The target is the cobalamin biosynthesis protein CobQ from Cutibacterium acnes.

Target sequence: MIWAVLNCKGGVGKTTSALLLAAAAAKQGHTTLVADADPQGTASQWSALATKNDEPLPFPVQAVNIATMEALPTTTDAHDLILVDTPPSAGDLMFQACRIADLIIIPTATSGPDISRTWVTMDATQGTPRAILLTQTEHNRVVYRQARTALAADDTVVLLDHDIPRRESIRTAWGTNPPDDVITYYLPVLNELMEALS

Starting binder: SVLDEIDFDREPEPISDERARRLSREGAAEIRARGRESGDPERAEPLVFILVFGLLDYMSDTPEERRETRRQLDRLRRRARQ

Modelled complex:
Amino acid sequence: MIWAVLNCKGGVGKTTSALLLAAAAAKQGHTTLVADADPQGTASQWSALATKNDEPLPFPVQAVNIATMEALPTTTDAHDLILVDTPPSAGDLMFQACRIADLIIIPTATSGPDISRTWVTMDATQGTPRAILLTQTEHNRVVYRQARTALAADDTVVLLDHDIPRRESIRTAWGTNPPDDVITYYLPVLNELMEALS
Amino acid sequence: SVLDEIDFDREPEPISDERARRLSREGAAEIRARGRESGDPERAEPLVFILVFGLLDYMSDTPEERRETRRQLDRLRRRARQ
């Protein structure tokens, strides 16, 4: 399966979600690949730093361009799950990621502007199944409940029941082979996504 | 026509979230309907992408993000014309 992780707003946990979902899948015994479509190479730099510190990720991270992106569907025999970390801005590479994906995951923080950008992004992705993953959540905040209410009101949206809390350990995981307690935040999300696709 | 309200040649200025959502939804629907009427629905999707990410440019948090999005959308527009 190919899952694209997409949002055009920075700081919503796009690369973190791609890598930590991949780590969760690897922990459950899935063979996993992360395709790094970000021209800044954030996922590739994370992998390189983890390897430099003698703690490599349990899955490969490979940079992709248009040609290698288009070829990903022909390589699905080698991996149970391919996660595509899309560019932070629109363009050919993001468009192709959306076309080849079996699922689009949209990490969304809980502010009004974050929600609005997610709704606008949805109009470009209607041809592919989409799931909204709330990130950096604080369940005791009014803005969290407002975000849930606003997104649940639109029946064209699959809003995941599980979300990713705001945690220092998640924020500082970049560049490491993430510890099990960090990966555990993403296991319920992975299981929910796998069940929805079955 | 909702497409007449959208002016991609203007300097990017913020628009309200509510207006951006309406223009996106209705503009995407109009482009897709025109693709169906012309018998080429697959060609609508690159144009919807241009519309949606043009509107996100008007919603962008920084001038740098808007400029990068514009460059990528110009490339997509060229492909959509071929």

All structures and binding effects described here were computed by a prediction model, and none was measured in a laboratory.

## Variant 1: E13L/D57Y

E13L/D57Y was predicted to disfavor complex formation, so the starting design remained the running best. Binder positions 13, in a loop, and 57, in helix 2, made no lasting contact with the target before or after losing their acidic side chains. Binder L76 newly met target G91, but the contacts did not explain the loss.

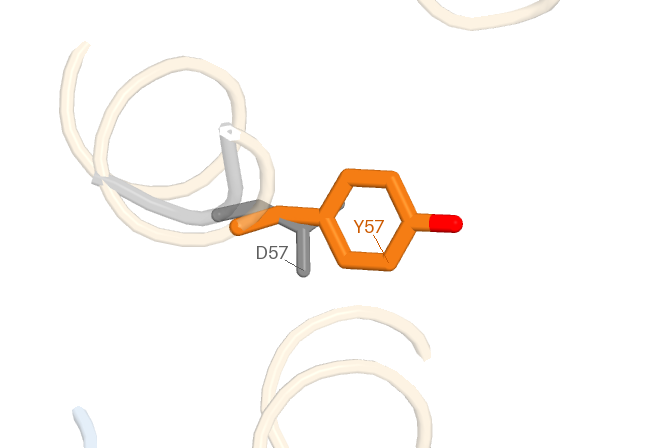
Binder mutation D57Y, with the old side chain gray and the new one orange; target residues, blue in close-ups, are too distant to appear here. Here and below, any dashes link polar atoms that lie close in one sampled model; the text goes by what most predictions agree on, which may be fewer bonds.

## Variant 2: R25E/F49L

The R25E/F49L variant showed greatly reduced predicted binding. Binder R25, in helix 1, had hydrogen-bonded through its backbone to target D123, while F49, in helix 2, had lain against target M94, F95 and A124. The variant could not be placed reliably. Leucine may have covered that hydrophobic patch less well, though the charge reversal could also have contributed.

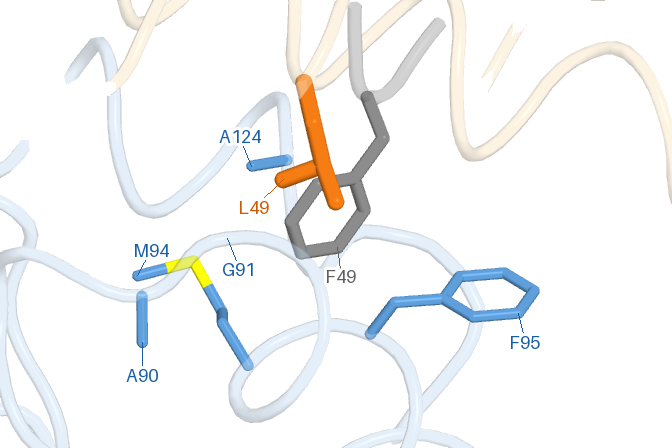
Binder F49L with target A90, G91, M94, F95 and A124.

## Variant 3: D17E/R79K

The binder with D17E/R79K underperformed the running best in the prediction. Its D17, in helix 1, had hydrogen-bonded to target S116, and its R79, in helix 3, had only grazed target D92 and Q96. Both mutations preserved charge, so side-chain geometry perhaps mattered, but no dependable pose emerged to show how.

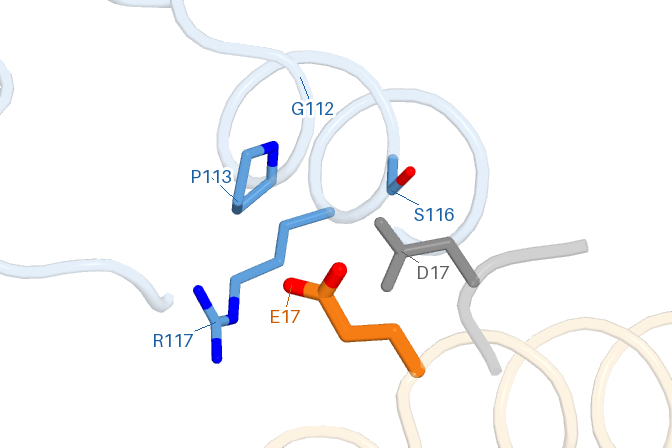
Binder D17E with target G112, P113, S116 and R117.

## Variant 4: R32A/F49E/V52Y

R32A/F49E/V52Y brought a large loss in predicted affinity. Binder R32, in helix 1, had hydrogen-bonded to target Q126 and the D123 backbone, and V52, in helix 2, had touched target V120, D123 and A124. The new arrangement was uncertain. Removing the arginine and putting a carboxylate against the hydrophobic patch were both plausible costs, inseparable here from any effect of the tyrosine.

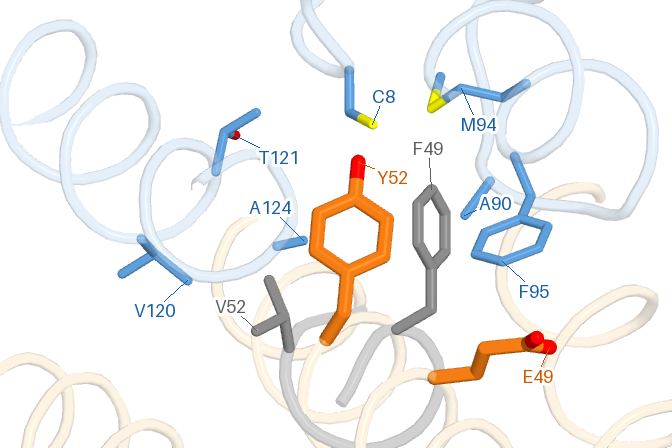
Binder V52Y and F49E, laid onto the earlier pose, with target residues including M94, F95, V120 and A124.

## Variant 5: L56Y/R75Y

The L56Y/R75Y variant was modelled as binding far less tightly than the running best. Binder L56, in helix 2, had nestled against target C8, R117 and V120, and R75, in helix 3, had formed a salt bridge with target D92. Tyrosine could not supply that charge and may have crowded the leucine's site, although no trustworthy pose was available to check.

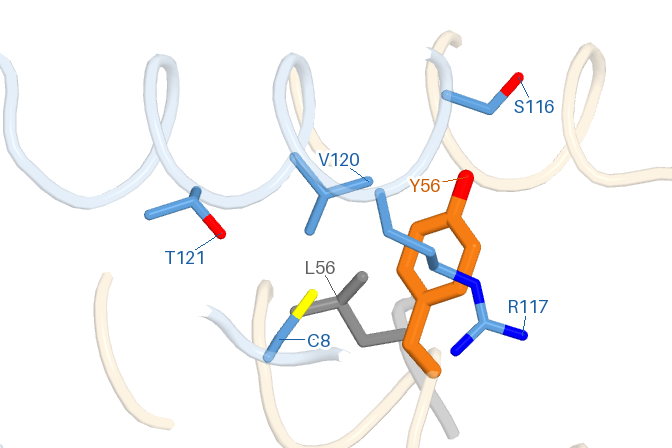
Binder L56Y with target C8, S116, R117, V120 and T121.

## Variant 6: D17P/F49M

D17P/F49M was dropped, with much worse computed binding and no well-defined placement. Proline removed the binder carboxylate beside target S116, and methionine replaced the rigid ring against target M94 and F95 with a flexible chain. Hydrophobicity alone may have been insufficient at position 49, but the proline could equally have been responsible.

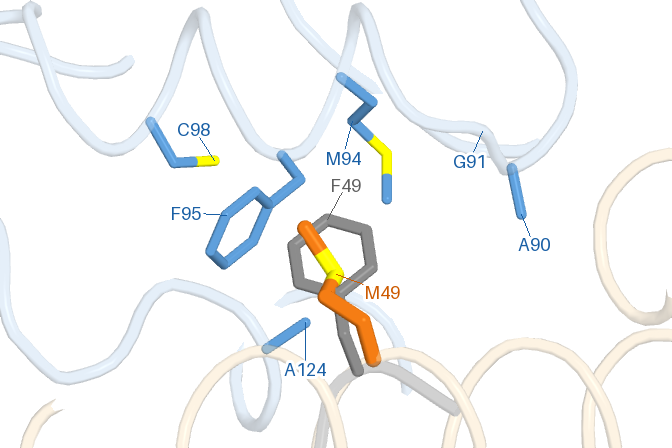
Binder F49M with target residues including M94, F95, C98 and A124.

## Variant 7: P46F/V52F/R77L

P46F/V52F/R77L was predicted to favor complex formation and became the running best. In binder helix 2, F46 kept the proline's contact with target F95. Binder F52 retained target V120 and A124, gave up D123 and reached C8, M94 and T121. Position 77, in helix 3, stayed off the interface.

Nearby packing shifted too: binder V48 gained target A124, while binder F53 exchanged target C8 and A90 for G91. Fuller hydrophobic coverage by F52 was a reasonable explanation, though the three mutations were not separated.

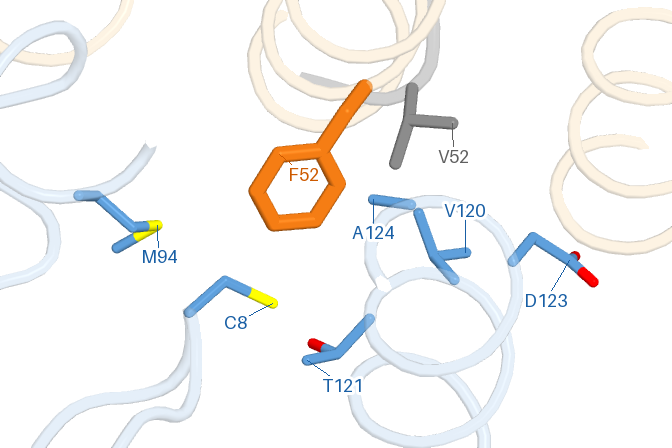
Binder V52F with target C8, M94, V120, T121, D123 and A124.

## Variant 8: D57Y

The D57Y variant showed greatly improved predicted binding and was carried forward. Neither aspartate nor tyrosine at this helix 2 position held a steady target contact, so the contacts left the gain unexplained. The same mutation had been part of a loss in variant 1, suggesting that either E13L or the different background accounted for the contrast.

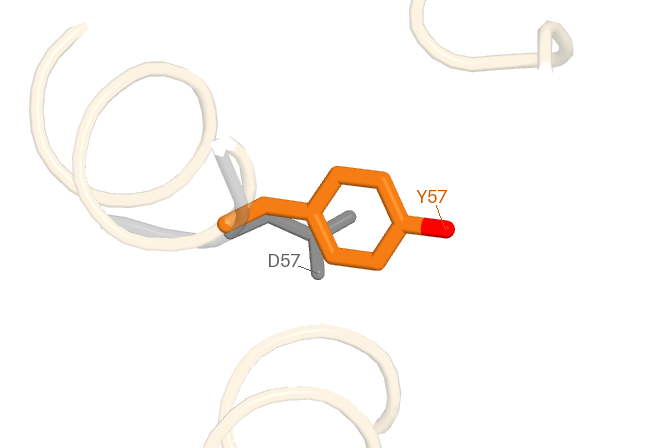
Binder D57Y, with no target residue near enough to draw.

## Variant 9: F49N/R75S

The binder with F49N/R75S fell far short of the running best in predicted binding. Its F49 had contacted target M94, F95, C98 and A124, whereas the small, polar asparagine kept only F95. Serine at 75 lost the salt bridge to target D92, and the one between binder E42 and target R99 also disappeared. Poorer packing and lost charge pairing probably shared the blame.

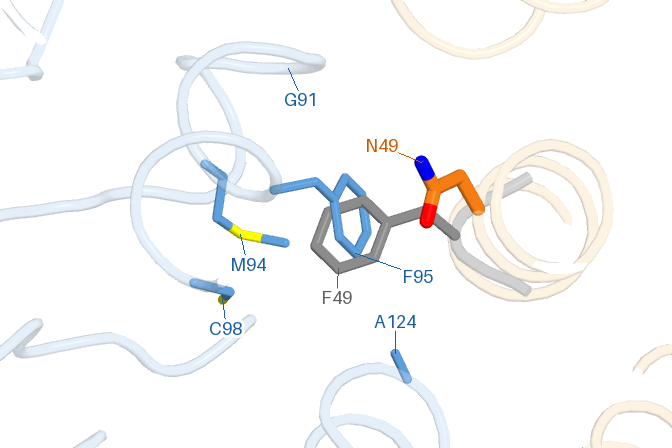
Binder F49N with target G91, M94, F95, C98 and A124.

## Variant 10: E45Y

After E45Y, the binder lost predicted affinity relative to the running best. The tyrosine, in helix 2, kept the glutamate's contact with target F95 and added one with R99, so more contact did not mean a better design. A negative charge may have suited the neighborhood of that arginine better than a ring.

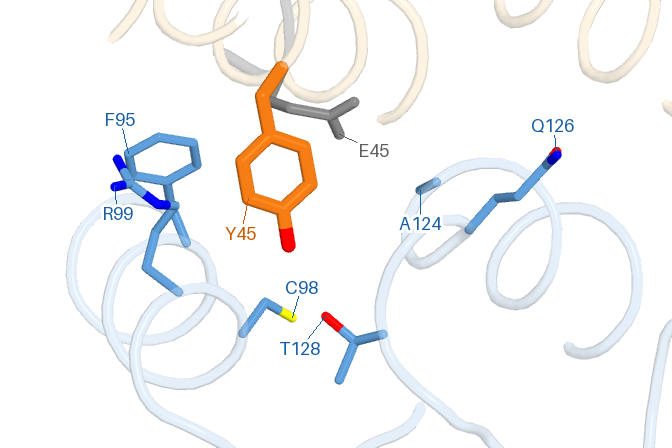
Binder E45Y with target residues including F95, C98, R99 and Q126.

## Variant 11: R25E/F46Y/F49R

The R25E/F46Y/F49R variant was computed to bind less tightly than the running best. Binder E25 preserved the backbone hydrogen bond to target D123, but Y46 no longer rested on target F95. Binder R49 kept only F95 of the hydrophobic patch and brought a positive charge near target R99, which lost its salt bridge to binder E42. Repulsion and reduced packing were both plausible causes.

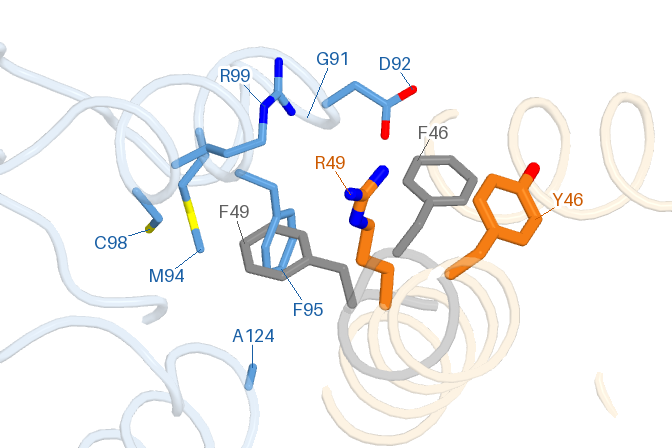
Binder F49R and F46Y with target residues including M94, F95, C98 and R99.

## Variant 12: F52A/S60N

F52A/S60N was set aside for weaker predicted binding. Where binder F52 had spanned target C8, M94, V120, T121 and A124, alanine merely brushed V120 and A124. Binder loop position 60 stayed at the fringe of target R117, which lost its salt bridge to binder E65. The missing ring seemed the likelier cause, though it was not tested alone.

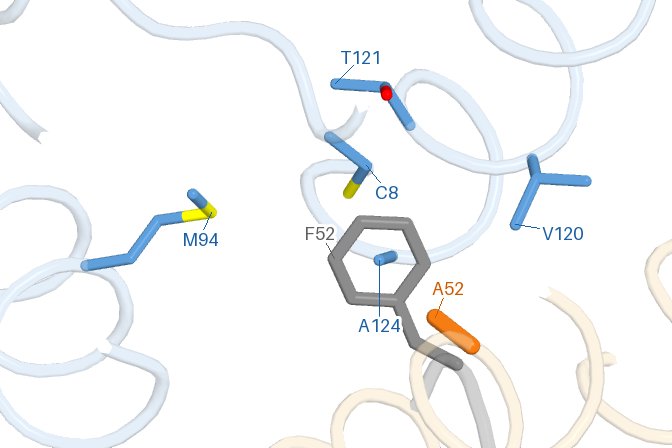
Binder F52A with target C8, M94, V120, T121 and A124.

## Variant 13: E68T

E68T was predicted to leave complex formation essentially unaffected and was not kept. Glutamate and threonine at this binder helix 3 position both leaned on target S89, suggesting that the contact needed neither a charge nor a long side chain.

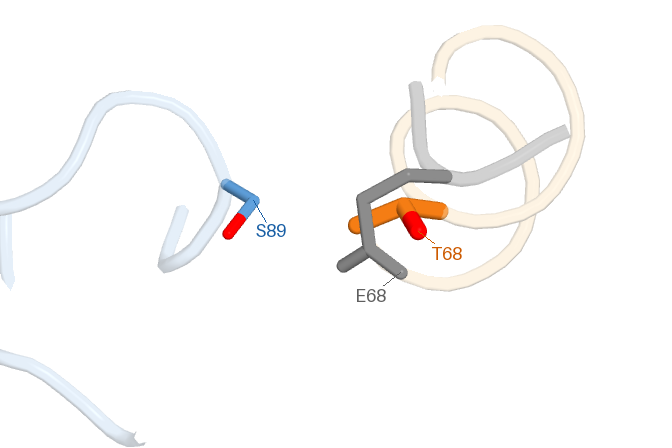
Binder E68T beside target S89.

## Variant 14: F49M/F52K/Q72E

The F49M/F52K/Q72E variant showed sharply reduced predicted binding, and its position on the target was unresolved. Binder Q72, in helix 3, had hydrogen-bonded to the backbone of target S89 and G91, and glutamate lacked its amide donor. Two binder rings also left the hydrophobic surface, one replaced by a charged lysine. Any of these changes could have hurt.

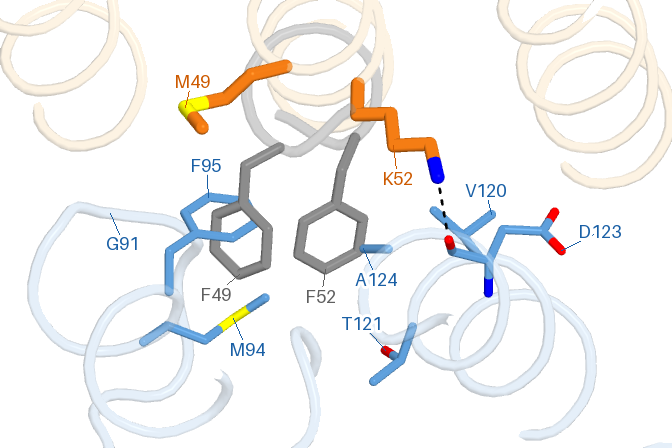
Binder F52K and F49M with target residues including M94, F95, V120 and A124.

## Variant 15: R21Y/F49V/L55Y

The binder with R21Y/F49V/L55Y was predicted to trail the running best by a wide margin. Its R21, in helix 1, had lain against target W119, and its L55, in helix 2, against target V120. No convincing complex emerged. Valine may have been too short to replace F49, or either tyrosine may have fitted poorly.

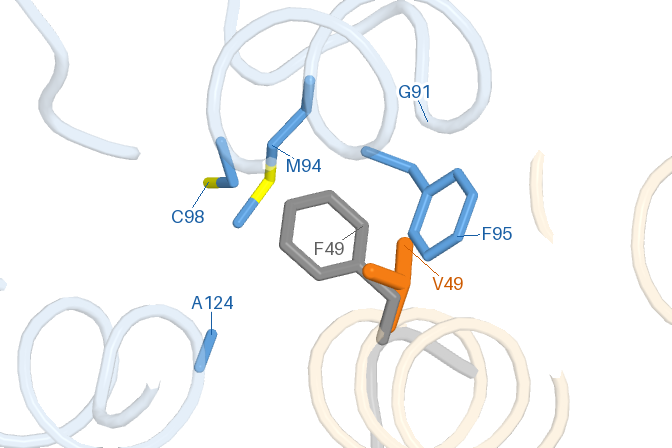
Binder F49V with target G91, M94, F95, C98 and A124.

## Variant 16: L23I/T69F

After L23I/T69F, the binder gained predicted affinity over the running best, and both mutations were kept. Position 23, in helix 1, remained outside the interface. In helix 3, T69 had made no stable contact, but phenylalanine reached target C8. Extending the nonpolar packing there may have helped, even as binder F52 lost target M94, though a contribution from L23I could not be excluded.

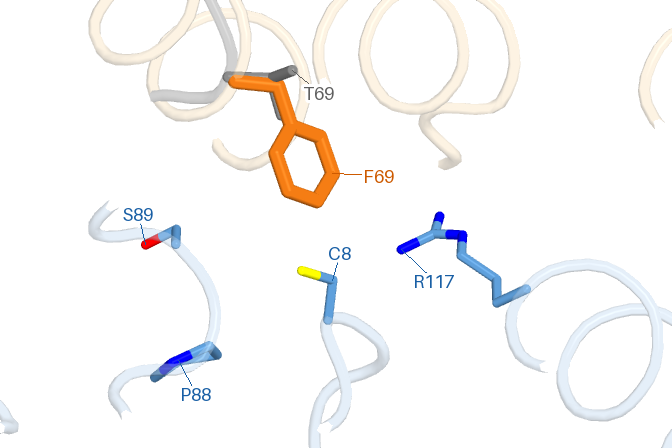
Binder T69F with target C8, P88, S89 and R117.

## The resulting design

The overall best design carried L23I/P46F/V52F/D57Y/T69F/R77L and was predicted to bind far better than the start.

Final binder: SVLDEIDFDREPEPISDERARRISREGAAEIRARGRESGDPERAEFLVFILFFGLLYYMSDTPEERREFRRQLDRLLRRARQ

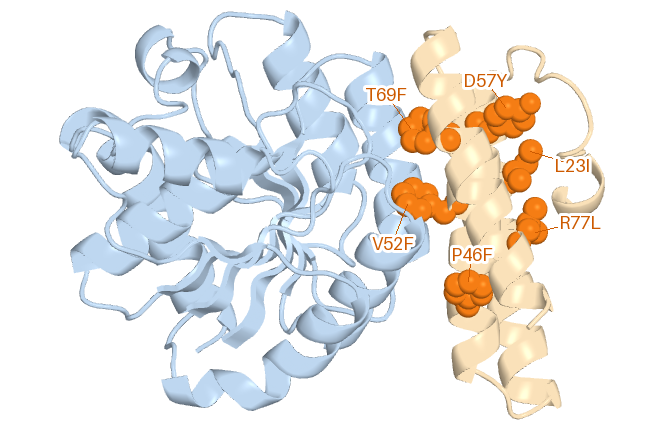
The final complex, with the target pale blue, the binder pale orange and side chains that differ from the start as orange spheres.

The predictions favored an aromatic, hydrophobic face on binder helix 2: F49 on target M94, F95, C98 and A124, and F52 on target C8, V120, T121 and A124. Binder F46, F53 and L56, with F69 from helix 3, extended that surface. Tyrosine at 57 was strongly favored in the improved background, for no reason visible in the contacts.

Around this core, the favored design kept complementary polar groups. Binder D17, R32 and Q72 hydrogen-bonded to target S116, Q126 and the S89/G91 backbone, respectively. Binder R75 and R79 paired with target D92, binder E42 with target R99, and binder D61 and E65 with target R117.

The predictions argued against replacing binder F49, making position 52 small or charged, or removing R75, although each of these was tried only alongside other mutations. Near target R99, they favored keeping binder E45 over a tyrosine and avoiding added positive charge.